# Nanobody mutations against a DUF4351 domain

Our target was a DUF4351 domain-containing protein from Polyangiaceae.

Target sequence: MAWYDICVDAQEWYQQQLEEAEQRGRFKAMARLYGIRLGRPLTEAESANLAQRLDRLGEERVGEVMLTSSPDALARWLSDPAAQ

Starting nanobody, numbered sequentially along the chain: QVQLVESGGGSVQAGGSLRLSCAASGSLSSINLLGWYRQAPGKQRELVAAIVMRTTIVYADFVKGRFTISRDNAKNTVYLQMNSLKPEDTAVYYCKAIEVDESNPVRFYDYWGQGTQVTVSS

This is the structural model for those sequences.
Amino acid sequence: MAWYDICVDAQEWYQQQLEEAEQRGRFKAMARLYGIRLGRPLTEAESANLAQRLDRLGEERVGEVMLTSSPDALARWLSDPAAQ
Amino acid sequence: QVQLVESGGGSVQAGGSLRLSCAASGSLSSINLLGWYRQAPGKQRELVAAIVMRTTIVYADFVKGRFTISRDNAKNTVYLQMNSLKPEDTAVYYCKAIEVDESNPVRFYDYWGQGTQVTVSS
């Protein structure tokens, strides 16, 4: 493997690590706001559903639900895999 | 510790504009939610607009493009530009912030401003 190829591969790997860290940070921030609204940390299942919901619906819709739902409605929404 | 002070409220004719300001007395660097709520007589307090996770903007449906939320980090201030005002926009407008402690994940602080009155006459 040429030195140039090794350097390019390492830089691509490093960029991927930065992007993953940023995405983890944004997910953690949203999960924290959900936890504040619910008055408790999210369960592992709720966190997985939140991640899938963010991917499917985007931050604006997920943020809107967090901001406008009652705590009980929010827990139900987060547990329902088909929720919009 | 953050204190929020709203200003810019007042009376205006329908179709007019107002710009609300919310000045924070502390750093906004740890703020995960920053936004505006309102409460009209006989109604519950409701979301108007918020900046979530520093950059994601959410508007309530009734805004319909008439209001714009923004922030100026150098001045520690969040704004609500309100255009095309209607009598049904008459309410007390409140600034809200949620500060999280990044070093302690169970600690957060919820702040509300004192409110500023907006009155829109026909």
């Amino acid at each position: 493997m040429a030195w140039y190829d090794i350097c390019v591969d390492a830089q691509e790997w490093y960029q991927q690590q930065l992007e993953e860290a940023e995405q983890r940070g944004r997910f953690k921030a949203m999960a924290r706001l959900y936890g504040i609204r619910l008055g408790r940390p999210l369960t592992e299942a709720e966190s997985a559903n939140l991640a899938q919901r963010l991917d499917r619906l985007g931050e604006e819709r997920v943020g809107e639900v967090m901001l406008t739902s009652s705590p009980d409605a929010l827990a139900r929404w987060l547990s329902d895999p088909a929720a919009q | 510790q953050v204190q929020l002070v709203e200003s810019g409220g007042g009376s205006v004719q329908a179709g007019g504009s107002l710009r609300l300001s919310c000045a924070a007395s502390g750093s906004l660097s740890s703020i995960n939610l920053l936004g505006w709520y309102r409460q009209a007589p006989g109604k519950q307090r409701e979301l108007v607009a918020a900046i979530v996770m520093r950059t994601t903007i959410v508007y309530a449906d009734f805004v319909k493009g008439r209001f714009t939320i923004s922030r100026d980090n150098a001045k520690n201030t969040v704004y609500l530009q309100m255009n095309s005002l209607k009598p049904e926009d008459t309410a007390v407008y409140y600034c809200k912030a949620i500060e999280v402690d990044e070093s302690n994940p169970v600690r957060f602080y919820d702040y509300w401003g004192q409110g500023t009155q907006v009155t829109v006459s026909s």

All the structures and effects I will describe are model predictions, untested by experiment.

## Asn32→Leu

Our first variant, Asn32→Leu in CDR1, was predicted to strengthen binding. Asparagine had rested against the target's Leu33, while leucine also reached Ala29 and Arg32, probably because a nonpolar side chain suited that helical surface. The binder's Asn104 also gained a backbone hydrogen bond to Arg32. We carried the mutation forward.

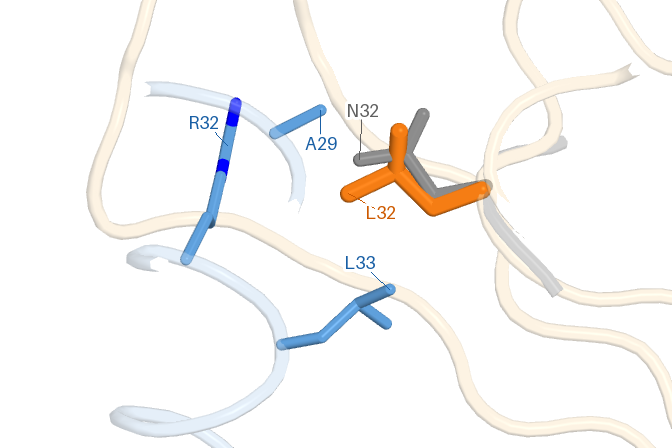
Asn32→Leu beside target Ala29, Arg32 and Leu33, with the old side chain gray, the new one orange and target residues blue. Dashes in these pictures mark polar contacts in a single prediction; only those that persist from model to model count as bonds in the text.

## Ile98→Pro/Pro105→Tyr

Ile98→Pro/Pro105→Tyr, both in CDR3, was predicted to be deleterious. Position 98 let go of the target's Ile36. Tyr105 found the target's Gly35 and Pro41, but positions 105 and 107 lost their backbone bonds to Arg32. Moving a proline may have reshaped the loop.

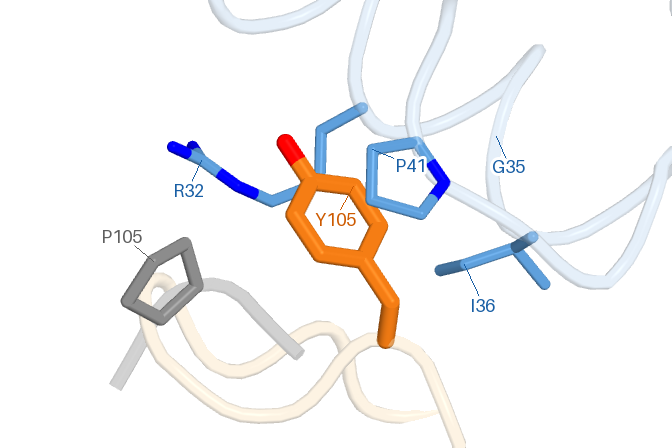
Pro105→Tyr near target Arg32, Gly35, Ile36 and Pro41, with the old binder laid onto the new pose.

## Asn104→Phe/Pro105→Arg

With Asn104→Phe/Pro105→Arg, the nanobody was less likely to bind, by the model. Arg105 kept the backbone bond to the target's Arg32, but Phe104 did not, and Val100 lost touch with that arginine. The added positive charge may also have been unwelcome there.

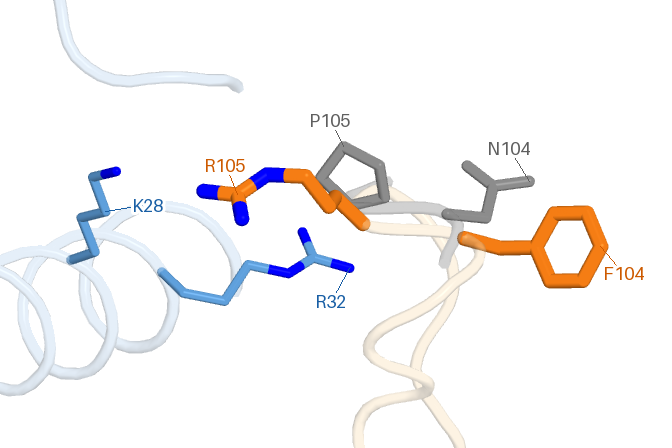
Asn104→Phe/Pro105→Arg with target Lys28 and Arg32.

## Met53→Leu/Phe108→Tyr

Next came Met53→Leu/Phe108→Tyr, predicted to be beneficial. In CDR2, Leu53 kept methionine's backbone bond to the target's Arg26 and its packing with Arg26, Ala29 and Met30, but not Glu59. Tyr108 met Ile36, as phenylalanine had. These contacts did not explain the gain. Both mutations joined the best design so far.

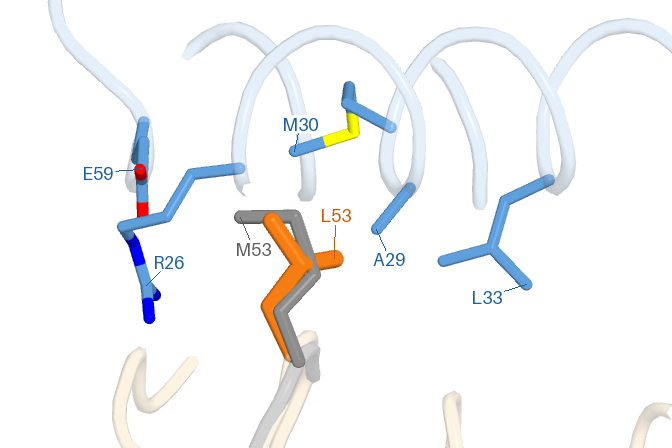
Met53→Leu among target Arg26, Ala29, Met30, Leu33 and Glu59.

## Leu33→Trp

Leu33→Trp, in the binder's CDR1, was predicted to weaken binding sharply. Both side chains lay against the target's Leu67, so no lost contact accounted for this. Perhaps the large ring fitted poorly in leucine's place.

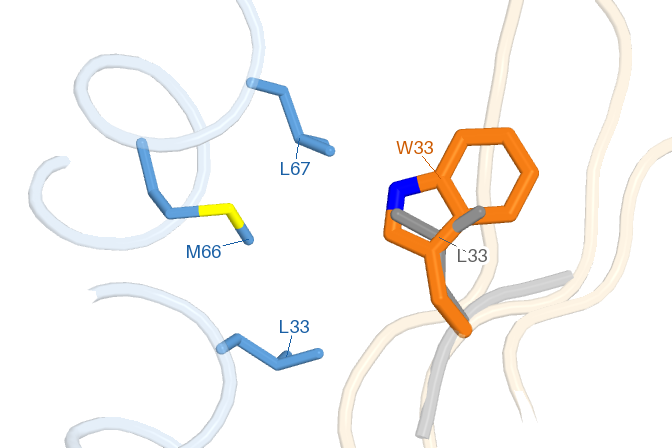
Binder Leu33→Trp beside target Leu33, Met66 and Leu67.

## Leu32→Val/Thr56→Gln

Leu32→Val/Thr56→Gln made binding far less likely, by the model. The shorter valine kept the target's Leu33 but missed Ala29. Threonine had hydrogen-bonded to the target's Arg26 and Glu59 and touched Glu60, whereas glutamine merely leaned on Glu59. Either loss could have mattered.

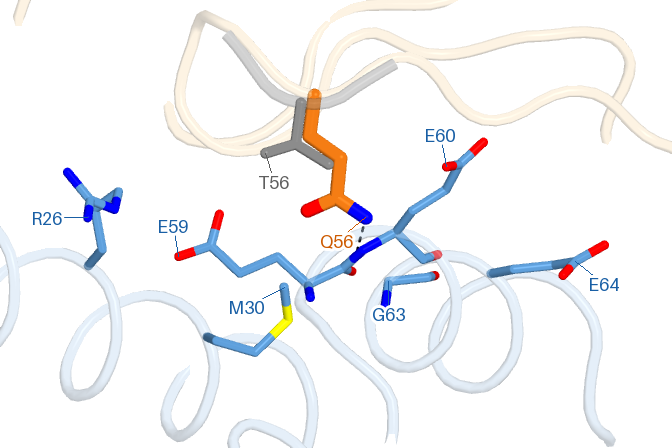
Thr56→Gln with target Arg26, Met30, Glu59, Glu60, Gly63 and Glu64.

## Leu33→Asn/Pro105→Lys

For Leu33→Asn/Pro105→Lys, the prediction was strongly deleterious. The polar Asn33 left the target's Leu67 for its Leu33, and Lys105 found no lasting partner. Backbone bonds from positions 105 and 107 to Arg32 vanished, as did Thr56's bond to Arg26, so the disturbance spanned all three loops.

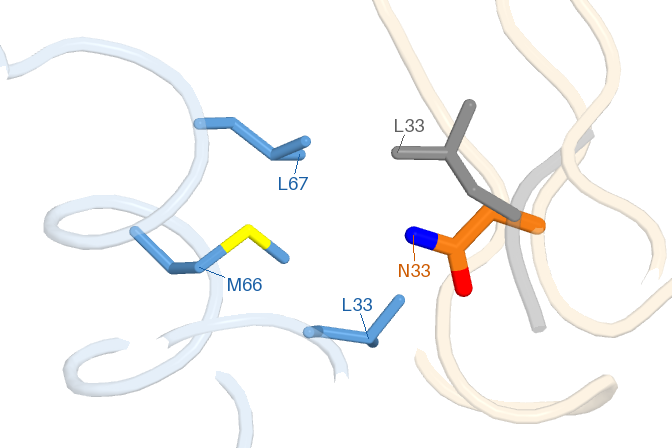
Binder Leu33→Asn near target Leu33, Met66 and Leu67.

## Leu53→Lys

Leu53→Lys left the nanobody much less likely to bind, by the model, and it could not be placed reliably on the target. Leucine had nestled among the target's Arg26, Ala29 and Met30. Lysine would presumably have buried a positive charge there, beside an arginine.

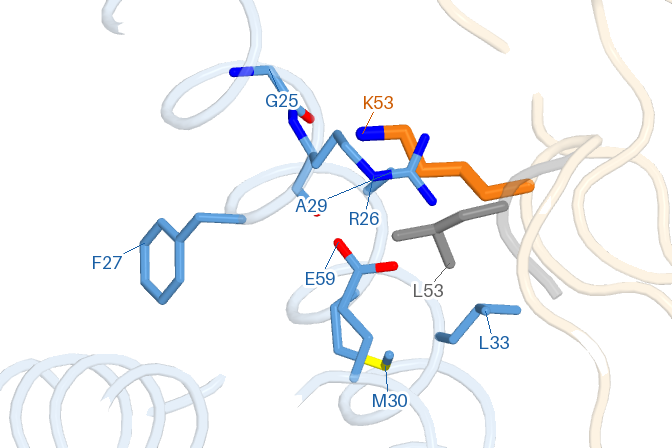
Leu53→Lys near target Arg26, Ala29 and Met30, with the variant laid onto the earlier design's pose.

## Leu32→Trp/Val100→Leu

The pair Leu32→Trp/Val100→Leu was predicted to strengthen binding. Trp32 kept the target's Ala29 but gave up its Leu33. Leu100 added Ala29 to valine's contact with Arg32, and the binder's Leu53 reached Glu59. The larger side chains may together have covered the helix better. This became the best design so far.

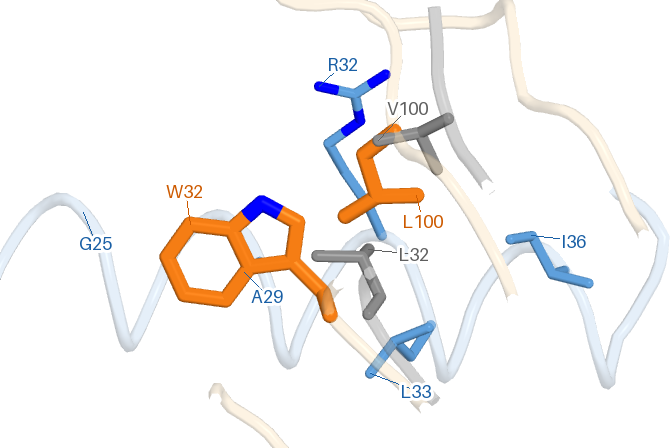
Leu32→Trp/Val100→Leu along target Gly25, Ala29, Arg32, Leu33 and Ile36.

## Trp32→Pro/Leu33→Ile

Trp32→Pro/Leu33→Ile was predicted to be deleterious. Ile33 retained the target's Leu67 and added its Leu33 and Met66. But Pro32 only grazed the target's Leu33, and both positions 32 and 100 lost Ala29. Extra contacts in one place apparently did not make up for losses in another.

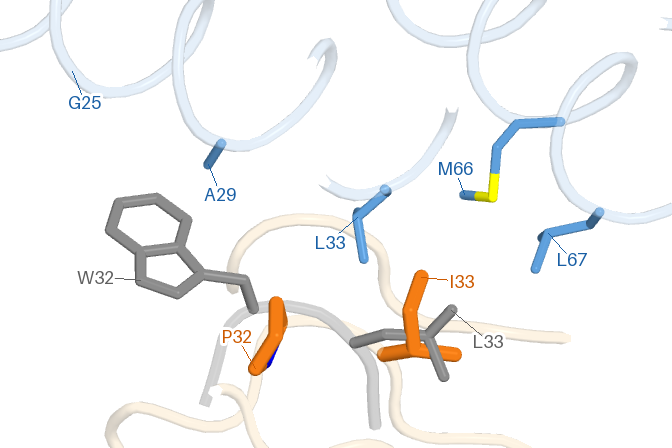
Trp32→Pro/Leu33→Ile with target Gly25, Ala29, Leu33, Met66 and Leu67.

## Leu53→Phe/Asp101→Lys

By the model, Leu53→Phe/Asp101→Lys made binding less likely. Phe53 kept its backbone bond and Met30 contact but shifted from the target's Ala29 and Glu59 toward its Leu33, Val62, Gly63 and Met66, while Thr56 lost its bond to Arg26. Lys101 preserved the backbone bond to Arg32, though the reversed charge may have been costly.

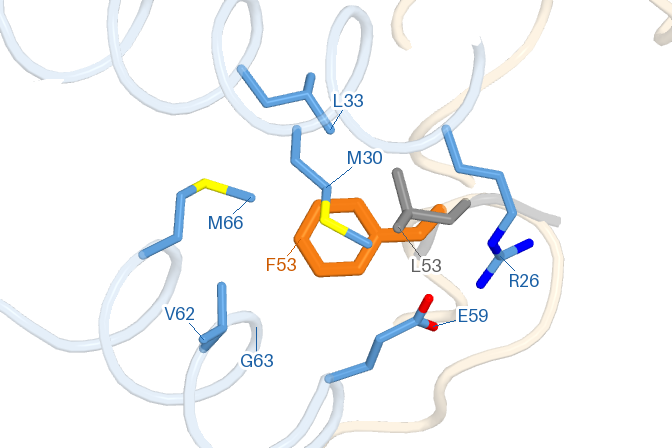
Leu53→Phe among target Arg26, Met30, Leu33, Glu59, Val62, Gly63 and Met66.

## Asn104→Trp

Asn104→Trp was predicted to be neutral. The backbone bond to the target's Arg32 gave way to a glancing contact, suggesting that this particular bond was dispensable. We kept asparagine.

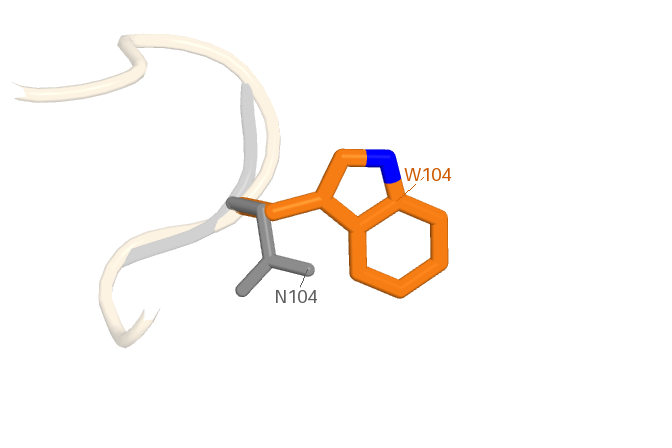
Asn104→Trp, with no target residue close enough to be drawn.

## Asn104→Ser/Tyr108→Gly

Weaker binding was predicted for Asn104→Ser/Tyr108→Gly. Serine maintained the backbone bond to the target's Arg32, but glycine, lacking a side chain, scarcely reached Ile36. Since position 104 had tolerated tryptophan, the missing ring seemed the likelier cause.

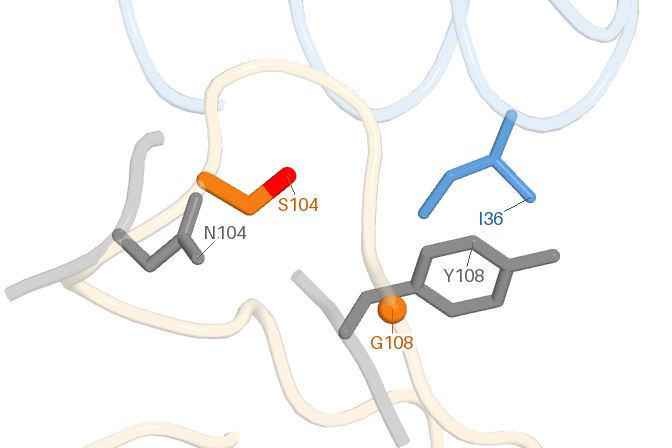
Asn104→Ser/Tyr108→Gly with target Ile36.

## Ile98→Val/Tyr108→Arg

Ile98→Val/Tyr108→Arg was predicted to be highly deleterious. Valine still touched the target's Leu33, and arginine still met Ile36, even adding a hydrogen bond to its backbone. The contacts alone gave no explanation, although a charged group may have suited this greasy patch poorly.

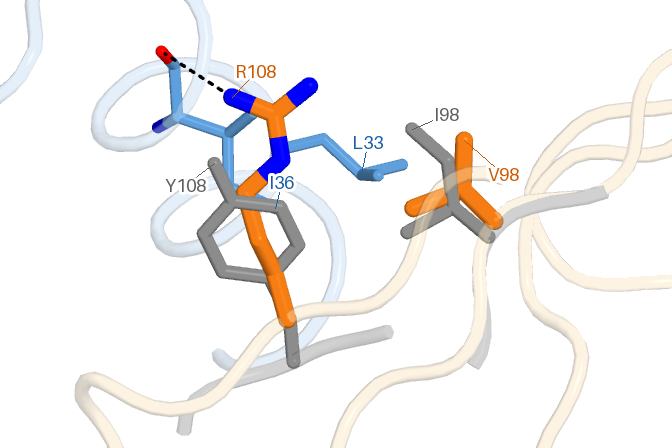
Ile98→Val/Tyr108→Arg against target Leu33 and Ile36.

## Leu53→Met/Leu100→Val

Leu53→Met/Leu100→Val restored two starting residues and was predicted to weaken binding greatly. Methionine matched leucine's contacts, while valine kept the target's Arg32 but lost Ala29. At least one of these leucines therefore seemed important alongside the binder's Trp32 and Tyr108.

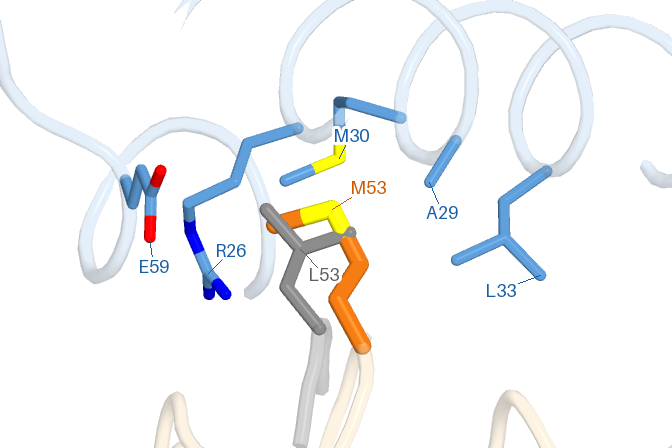
Leu53→Met with target Arg26, Ala29, Met30, Leu33 and Glu59.

## Tyr59→Ala/Arg107→Thr

Tyr59→Ala/Arg107→Thr left predicted binding about unchanged. The binder's Tyr59 had only brushed the target's Glu64, so alanine had little to lose. Thr107 kept the bond to Arg32, which ran through the binder's backbone. Neither mutation was retained.

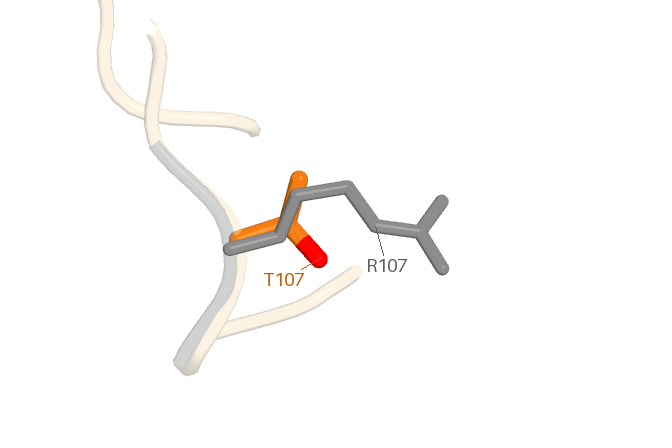
Arg107→Thr, with no target residue near enough to be drawn.

## Leu33→Tyr/Thr55→Tyr

The variant Leu33→Tyr/Thr55→Tyr was less likely to bind, by the model. Tyr33 stayed against the target's Leu67, and Tyr55 kept threonine's hydrogen bond to Arg26 while adding packing there. As with tryptophan, a ring at binder position 33 may have fitted badly, but this pair could not establish that.

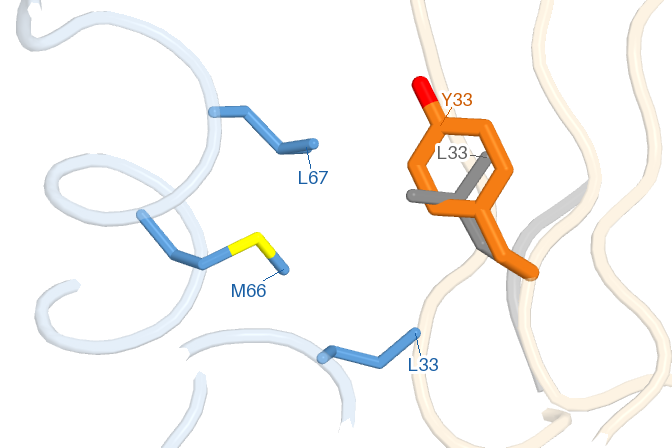
Binder Leu33→Tyr beside target Leu33, Met66 and Leu67.

## Tyr59→Phe/Leu100→Thr

Tyr59→Phe/Leu100→Thr brought a large predicted weakening of binding. Phe59 stayed at the fringe of the target's Glu64. The smaller, polar Thr100 lost the target's Ala29 and Arg32 and just skimmed Ile36, while Asn104's bond to Arg32 disappeared. Position 100 was the more plausible source of the decline.

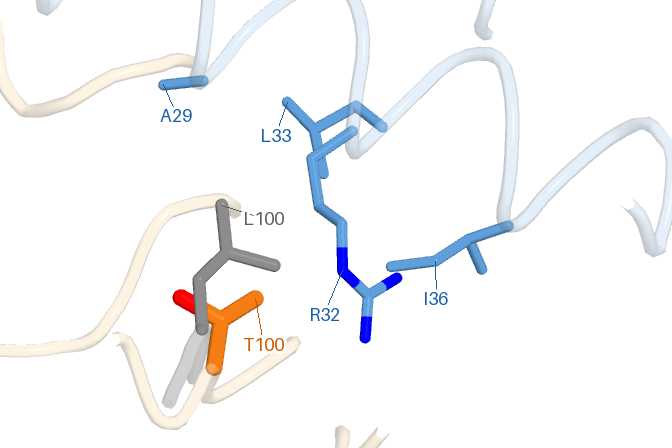
Leu100→Thr near target Ala29, Arg32, Leu33 and Ile36.

## Leu100→Glu/Tyr108→Trp

Leu100→Glu/Tyr108→Trp was predicted to be deleterious. Trp108 spread beyond the target's Ile36 to its Ala29, Arg32 and Leu33, but Glu100 held no stable contact, even with the oppositely charged Arg32. Binder positions 101, 104 and 105 lost their backbone bonds to Arg32 while Val106 gained one, suggesting a rearranged loop.

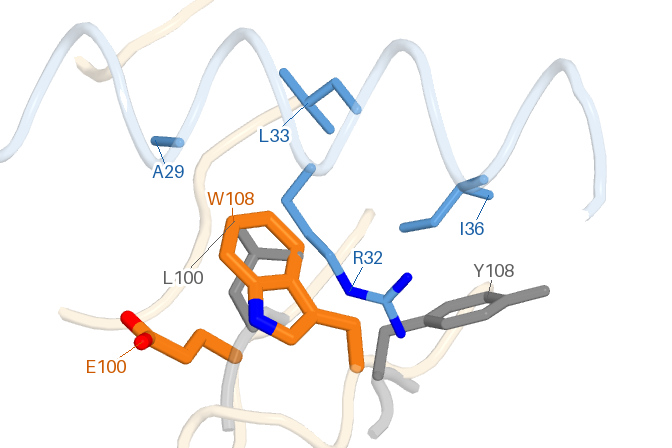
Leu100→Glu/Tyr108→Trp with target Ala29, Arg32, Leu33 and Ile36.

## What this target wants from a binder

The best design overall carried Asn32→Trp/Met53→Leu/Val100→Leu/Phe108→Tyr. It had a confidently modelled interface and was far more likely to bind than the start, by the model.

Final sequence: QVQLVESGGGSVQAGGSLRLSCAASGSLSSIWLLGWYRQAPGKQRELVAAIVLRTTIVYADFVKGRFTISRDNAKNTVYLQMNSLKPEDTAVYYCKAIELDESNPVRYYDYWGQGTQVTVSS

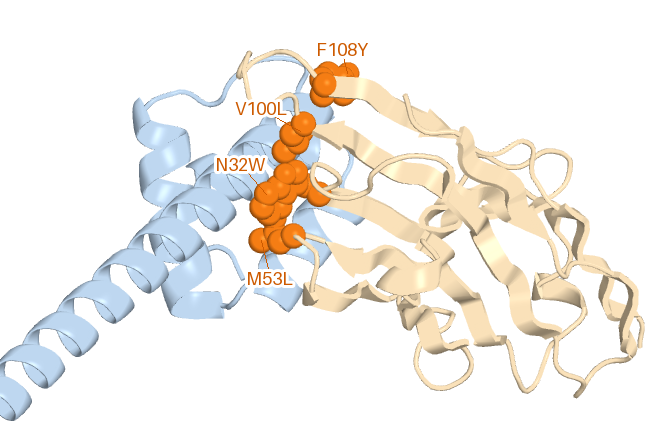
The final complex, with the target pale blue, the binder pale orange and side chains that differ from the start as orange spheres.

So what did the predictions favor? Chiefly, nonpolar side chains fitted to the target's helices: leucine or tryptophan at binder position 32, and leucines at 53 and 100, all meeting the target's Ala29. The binder's Leu33, with Leu47 and Val58, covered the target's Leu67. Ile98 met the target's Leu33, and an aromatic residue at 108 covered Ile36.

Around that core, the favored designs kept small hydroxyl side chains, Thr55 and Thr56, bonded to the target's Arg26, with Thr56 also holding Glu59. The CDR3 backbone engaged Arg32, while binder positions 59, 104 and 107 appeared tolerant of change.

The predictions argued most directly against tryptophan at binder position 33 and lysine at 53. Paired mutations suggested, less firmly, avoiding small or charged residues at 100 and 108 and replacing Pro105. Additional contacts alone were no guarantee of stronger predicted binding.